This page covers a nanobody against the HupH hydrogenase expression protein C-terminal domain-containing protein from Veillonella, with residues numbered sequentially along each chain as shown.

Target sequence: MIESYGNVQAILRELQLALKRLRETGETHTIYIEKTGLTMEEQVEVMETLGRGNITINFTETDQPVEWYETQFSGIWLGTFRNARDEAIVYTLEVGRYPSLCGAFDEDIETAEDELQTWIDAADM

Starting nanobody, the first lead: QVQLVETGGGLVQPGGSLRLSCTASGFTSDDYFDTWYRQAPGKQRELVAVINLSIGYTNYTDSVRGRFTISRDNTKNMVYLQMNSLKPEDTAVYYCNVFRDGSWGQGTQVTVSS

This is the structural model for those sequences.
Amino acid sequence: MIESYGNVQAILRELQLALKRLRETGETHTIYIEKTGLTMEEQVEVMETLGRGNITINFTETDQPVEWYETQFSGIWLGTFRNARDEAIVYTLEVGRYPSLCGAFDEDIETAEDELQTWIDAADM
Amino acid sequence: QVQLVETGGGLVQPGGSLRLSCTASGFTSDDYFDTWYRQAPGKQRELVAVINLSIGYTNYTDSVRGRFTISRDNTKNMVYLQMNSLKPEDTAVYYCNVFRDGSWGQGTQVTVSS
């Protein structure tokens, strides 16, 4: 393998800086691999260097399924977005405590509180 | 250490098809990037196609996109390269490899000649 992948090194340094910013401020960061201008070999080198950790998250049973796995570097996630034909269309590197799409949104939590109250009221009969 | 054996090469006419096969011994998994490279006489080895089934990643060099298809059969631990619409410029020795493992097999010769 050729050792002078300056573009690969630049991506890795961007991720490192994003990890620092995440730790210090909570700010997340997303790199869209297909928009980086990296060659095929460079994209593979980035993904291979980052490796695969122990956590996989699946957003399933939708027209736009997503799989993320945490790389071997805590806080860096590789996301694979698919279309309705199960074709991978977007690959992301996201720096965050978890992929941002995985968090429950405030509106959905509020709805869940109200819906749960309905079940609580039914059980009190 | 992974050991790789390439088969399926041969002599074909332009427009013809071949399917190359790569048998791996030792440890391999769908978490690795499986690759096909080729090397024409007097030229450097070039990456042709890559697959990682775990994430659904596939990619091809521009000169073969639309004509070649890389695939992997995990049950047989086999990697394939289906080559269609072959051209004389595809003439080369083809090698499979697991990315980050620098071990090379002997390769399989593909010759496209009228």

All structures and binding effects here are computed, the latter from a model's score for the interface; nothing has been measured.

The first mutant is I55L+Y57K, both in CDR2, and it is far inferior to the current lead by the score. The starting design stays in place. In that lead, binder I55 packs against target Y69, while binder Y57 hydrogen-bonds to target Q43 and rests on M47 and Y91. The mutant gives no reliable modelled pose, so its new contacts are unknown. One likely factor is that lysine has no aromatic ring to cover M47 and Y91.

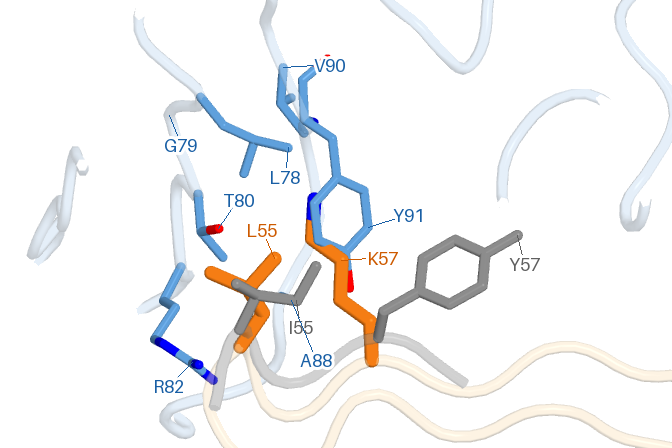
Close-up of I55L and Y57K laid onto the earlier design's pose, with the old side chains in gray, the new ones in orange, and target residues including L78, T80 and Y91 in blue. The close-ups each come from a single predicted structure, whose polar contacts are dashed; the text follows the consensus of the predictions, so the two can differ.

Y32F+I55L+Y57V+R100N changes CDR1, CDR2 and CDR3 together. Computed binding goes down sharply, and the lead is unchanged. Binder Y32 has no steady target contact to lose, but R100 forms a salt bridge with target E48, and I55 and Y57 hold the contacts described above. No trustworthy pose emerges for the mutant. Valine at 57 has neither a ring nor a hydroxyl, which may contribute, though the mutations cannot be separated.

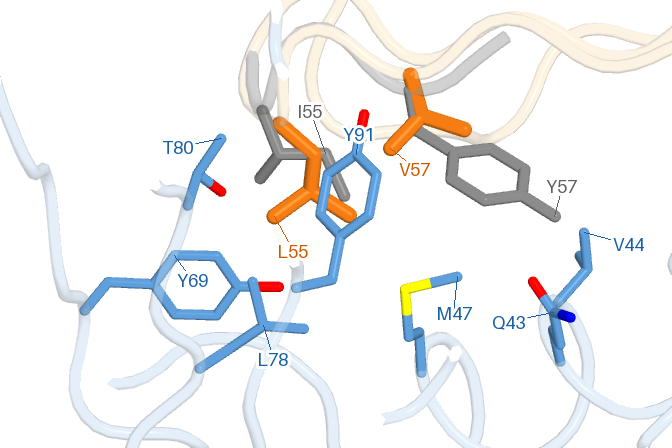
Close-up of I55L and Y57V laid onto the earlier design's pose, with target residues including Q43, M47, Y69 and Y91.

D31Y+D34L+L53S+S54G spans CDR1 and CDR2. This mutant scores far above the current lead and replaces it. Binder D31 has no steady contact beforehand; Y31 hydrogen-bonds through its side chain to the backbone of target M47 and packs on G51 and R52. S54 gives up its hydrogen bond to R52, but the backbone of G54 now bonds to R52 and Y69. Elsewhere, binder D30 gains a salt bridge with R52, and the I55 backbone bonds to T80. Positions 34 and 53 touch nothing steadily before or after. Tyrosine probably helps by offering an aromatic surface that aspartate lacks, but the gain belongs to the set.

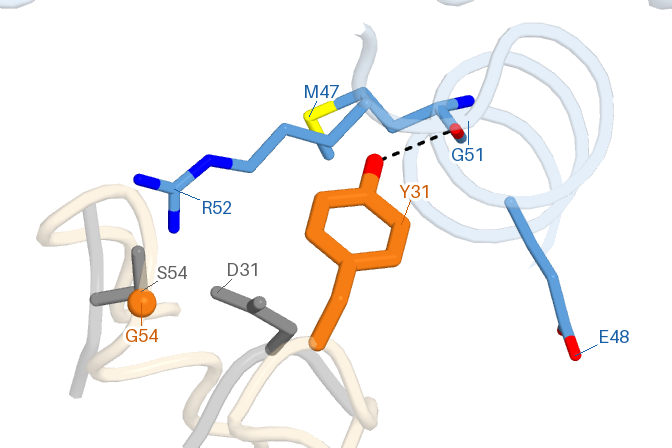
Close-up of D31Y and S54G, with target residues M47, E48, G51 and R52.

F33M+G54F+Y57S+F99L is predicted to be very damaging, so the current lead remains. Binder F33, in CDR1, packs on target V44, M47 and E48; F99, in CDR3, covers E41, V44 and E45. G54 and Y57 supply the CDR2 contacts already described. The model finds no dependable pose for the mutant. Three aromatic side chains are lost at once, and that reduction in ring surface is a plausible cause, with no way to rank the individual mutations.

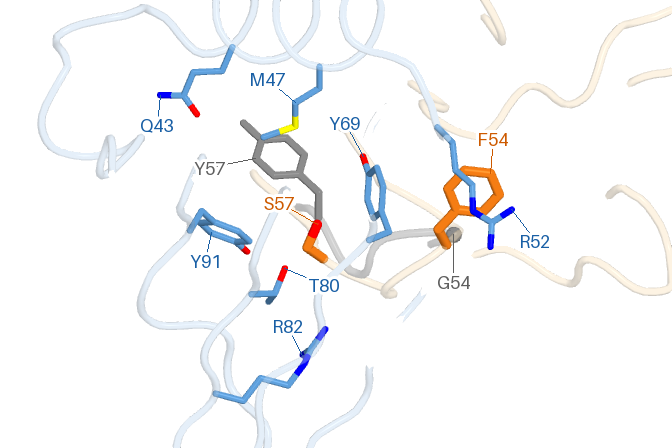
Close-up of Y57S and G54F, with target residues including Q43, M47, R52, Y69 and Y91.

The next mutant, I55Y+Y57L+T58W+R100N, brings a large predicted loss and is not carried forward. Here a pose is available. Y55 hydrogen-bonds to target R52 and packs on R52 and Y69, giving up I55's packing on L78 and its backbone bond to T80. L57 packs on Y69, L78, T80 and Y91, but loses Q43 and M47. W58 adds packing on R82 while keeping its backbone bond to Y91, and N100 hydrogen-bonds to E45 and E48 in place of R100's salt bridge with E45. The backbone bonds from G54 to R52 and from G56 to Y91 also disappear. New contacts do not make up the difference; leucine's inability to hydrogen-bond to Q43 through its side chain may be part of it.

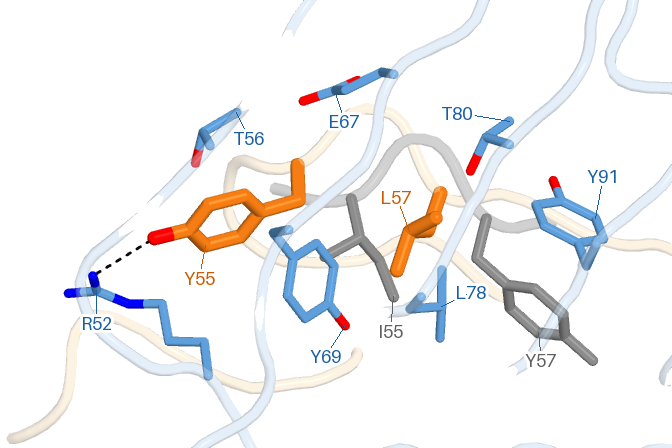
Close-up of I55Y and Y57L, with target residues including R52, Y69, L78, T80 and Y91.

F33N+V50F+G54R+Y57L is also far inferior by the score, leaving the lead as it was. Binder V50, in CDR2, packs on target M40 and V44, next to the helix surface that F33 covers. G54 bonds to R52 and Y69 through its backbone, and Y57 reaches Q43, M47 and Y91. The mutant's pose is too uncertain to read. Arginine at 54 would put a positive charge near the target's own R52, a possible source of repulsion among several candidate causes.

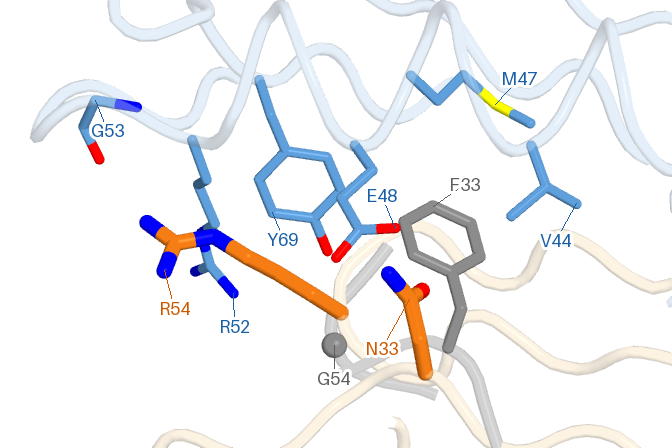
Close-up of F33N and G54R laid onto the earlier design's pose, with target residues including V44, M47, E48 and R52.

With D30Y+I55Y+T58F+R100M, computed binding falls a long way, and the current lead is kept. The residues replaced are D30, which pairs with target R52; I55, which packs on Y69 and L78; T58, whose backbone bonds to Y91; and R100, which pairs with E45. What the new side chains touch cannot be said, because the modelled pose is unreliable. Tyrosine at 55 is larger and more polar than isoleucine, which may suit the site around L78 poorly.

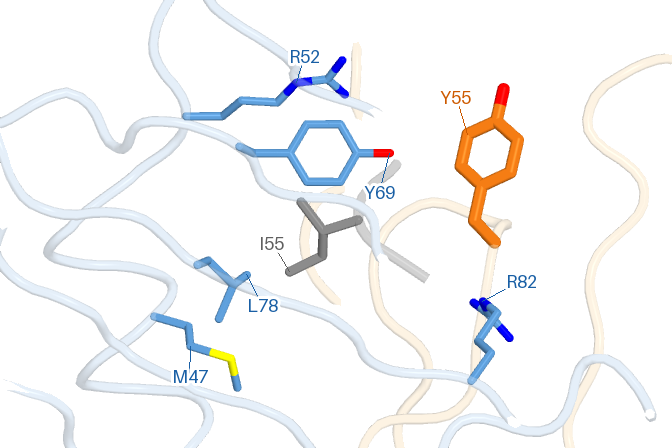
Close-up of I55Y laid onto the earlier design's pose, with target residues including R52, Y69, L78 and R82.

I55L+G56V, two neighbouring mutations in CDR2, gives a plain predicted loss, and the lead does not change. L55 still packs on target Y69 but drops L78 and the backbone bond to T80. V56 gains packing on Y69 and T80 and a backbone bond to T80, in exchange for G56's backbone bonds to R82 and Y91. The G54 backbone bond to R52 is lost as well. Valine's extra bulk in place of glycine may disturb this backbone pairing, though I55L could share the blame.

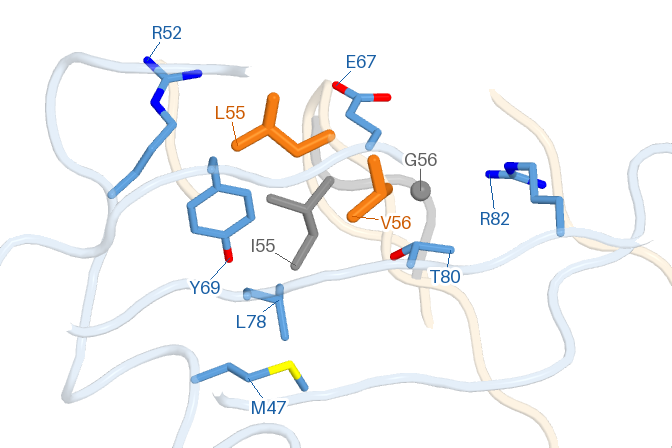
Close-up of G56V and I55L, with target residues including R52, Y69, L78, T80 and R82.

Y32N+F99P pairs a CDR1 mutation with one in CDR3. It is plainly superior by the score and becomes the current lead. Position 32 has no steady contact either way. P99 packs on target E48, whereas F99 packs on E41, V44 and E45. Nearby, Y31 trades its bond to the M47 backbone and its packing on G51 for a hydrogen bond to E67, and D30 loses its salt bridge with R52. I55 gains packing on Y91 and a backbone bond to it. The exchanges run both ways, so the contacts alone do not explain the gain.

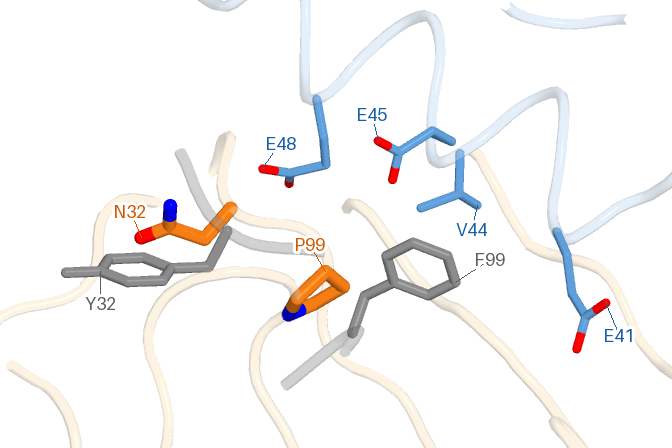
Close-up of F99P and Y32N, with target residues E41, V44, E45 and E48.

Y31D+N32Y+P99F+R100S scores far below the current lead and is dropped. Binder Y31 packs on target R52, E67 and Y69 and hydrogen-bonds to E67; D31 only grazes R52. F99 regains packing on E41 and V44, while S100 makes slight contact with E48 in place of R100's salt bridge with E45 and its bond to T49. Backbone bonds from G54, G56 and T58 appear, but I55 and Y57 lose theirs to Y91. Aspartate near E67 sets two negative charges close together, a likely handicap.

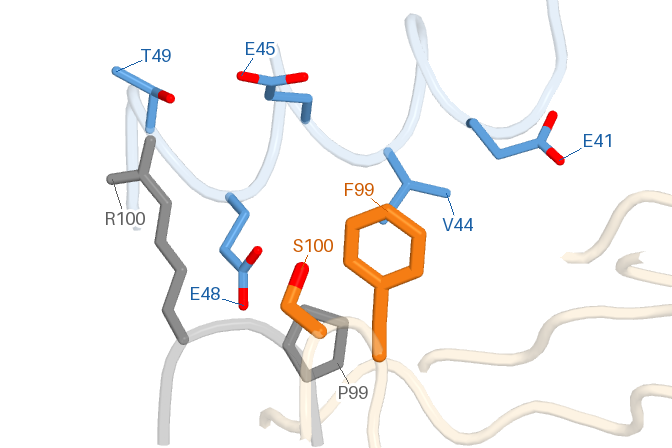
Close-up of P99F and R100S, with target residues E41, V44, E45, E48 and T49.

Y31H+I55L+Y57R+R100Q is predicted to be strongly damaging; the lead stands. The mutations hit Y31 at target R52, E67 and Y69, I55 at Y69, L78 and Y91, Y57 at Q43, M47 and Y91, and R100 at E45 and T49. No confident arrangement is modelled for the replacements. Arginine at 57, like lysine earlier, lacks an aromatic ring, which is one reasonable explanation within a crowded set.

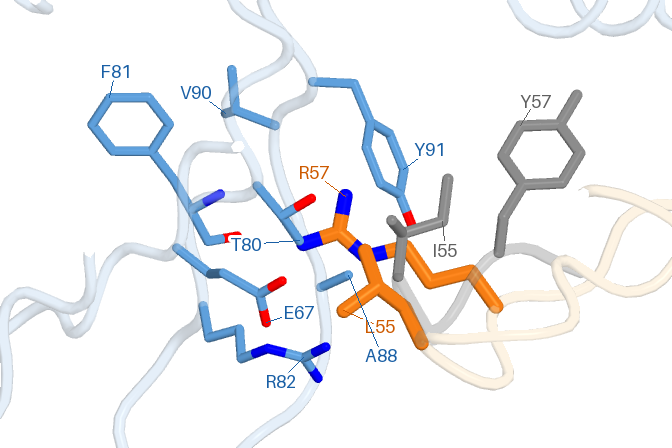
Close-up of Y57R and I55L laid onto the earlier design's pose, with target residues including E67, T80, R82 and Y91.

In T28L+Y31D+T58I+R100G, computed binding again drops heavily, and nothing is carried forward. Positions 28 and 58 make no steady target contact before or after. D31 forms a salt bridge with target R52 and packs on it, but gives up E67 and Y69. G100 has no steady contact, so the salt bridge with E45 and the contacts with T49 are gone. The new ion pair does not rescue the mutant, perhaps because aspartate cannot replace tyrosine's aromatic packing on Y69.

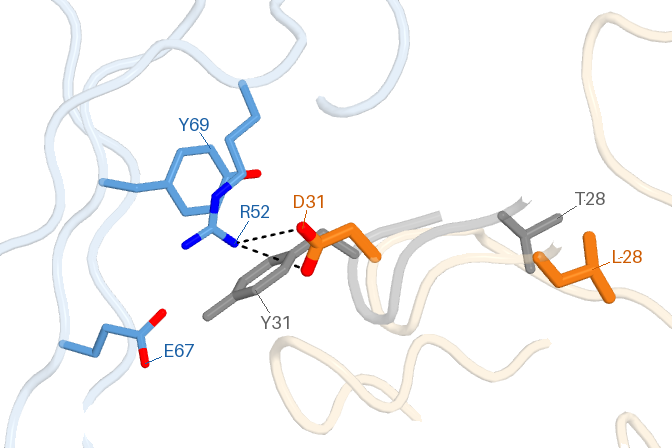
Close-up of Y31D and T28L, with target residues R52, E67 and Y69.

V50I+Y57W keeps both CDR2 side chains largely nonpolar, yet it is far inferior by the score, and the current lead remains. V50 packs on target M40 and V44; Y57 hydrogen-bonds to Q43, packs on M47 and Y91, and bonds to Y91 through its backbone. The mutant has no pose firm enough to interpret. Tryptophan retains aromaticity but is bulkier and lacks tyrosine's hydroxyl, so a ring alone may not be enough at 57. V50I may also contribute.

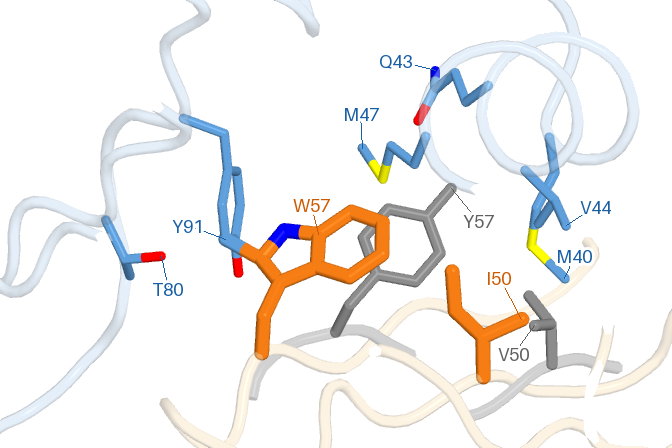
Close-up of Y57W and V50I, with target residues including M40, Q43, V44, M47 and Y91.

T28L+Y31D+P99F+R100S gives a plain predicted loss, less severe than several before it, and is set aside. D31 keeps a salt bridge with target R52 but loses E67 and Y69. F99 packs on V44 rather than E48, and S100 hydrogen-bonds to E48. G54 regains its backbone bond to R52, while I55 and Y57 lose their backbone bonds to Y91. L28 touches nothing steadily. The loss of Y31's aromatic surface again fits the result.

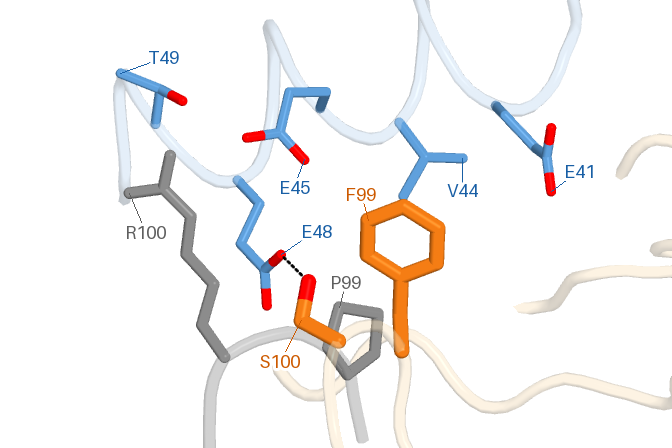
Close-up of P99F and R100S, with target residues E41, V44, E45, E48 and T49.

Y31D+R100S, a smaller combination, is predicted to be highly damaging, so the lead holds. It removes Y31 from target R52, E67 and Y69, and R100 from E45 and T49. The mutant's pose is not reliable enough to show what replaces them. A negative charge at 31, close to E67, remains a plausible problem, but this pair does not show which mutation matters more.

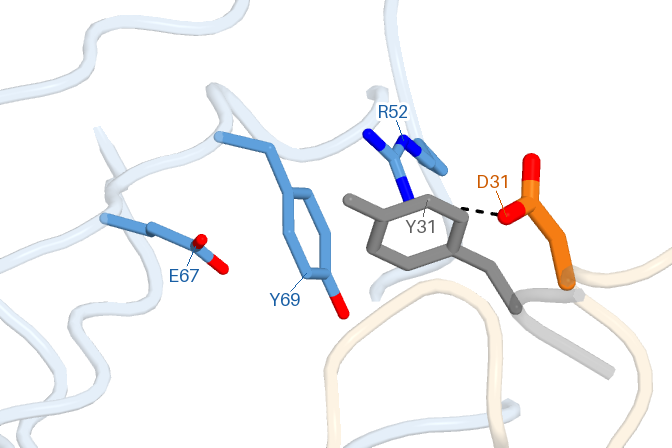
Close-up of Y31D, with target residues R52, E67 and Y69.

T58I+R100S is predicted to be advantageous by a plain margin and becomes the current lead. I58, like T58, has no steady target contact. S100 only brushes target E48, so R100's salt bridge with E45 and its contacts with T49 are given up without a net predicted cost. The direct contacts do not explain the improvement. Since R100S also occurs in mutants that lose alongside Y31D, the comparison casts more suspicion on Y31D, although T58I may be compensating here.

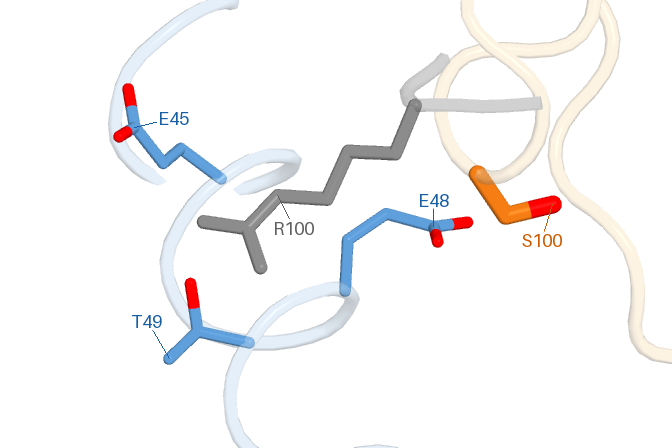
Close-up of R100S, with target residues E45, E48 and T49.

This lead is the overall best, with a large predicted gain over the starting design and a confidently modelled interface.

Final nanobody: QVQLVETGGGLVQPGGSLRLSCTASGFTSDYNFLTWYRQAPGKQRELVAVINSGIGYINYTDSVRGRFTISRDNTKNMVYLQMNSLKPEDTAVYYCNVPSDGSWGQGTQVTVSS

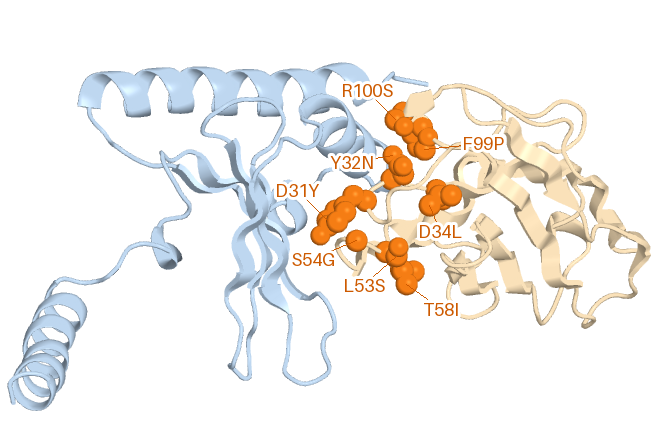
The whole final complex, with the target in pale blue, the binder in pale orange, and the side chains that differ from the start as orange spheres.

The predictions favor a binder that covers the target's helix with nonpolar side chains and meets its strands through CDR1 and CDR2. F33 sits on V44, M47 and E48, and V50 on M40 and V44; replacements at either position appear only in losing combinations. L47 and N59 also pack on M40, but neither is varied.

Position 57 favors tyrosine, which combines a ring over M47 and Y91 with a hydrogen bond to Q43. Charged, small, aliphatic and tryptophan replacements all fall in losing mutants. Position 55 favors isoleucine, against L78 and Y91; leucine and tyrosine do not win there. Position 31 favors tyrosine, beside R52, E67 and Y69. Aspartate loses in every combination tried after tyrosine is in place, even when it pairs with R52, and histidine loses in its one mutant.

Glycine looks suitable at 54 and 56, where backbone bonds recur and bulkier side chains accompany losses. In CDR3, proline at 99 and serine at 100 are both acceptable in the best design, so neither a large ring nor a salt bridge to the acidic helix appears essential. Most of these lessons come from grouped mutations, so they are preferences to test singly, not settled rules.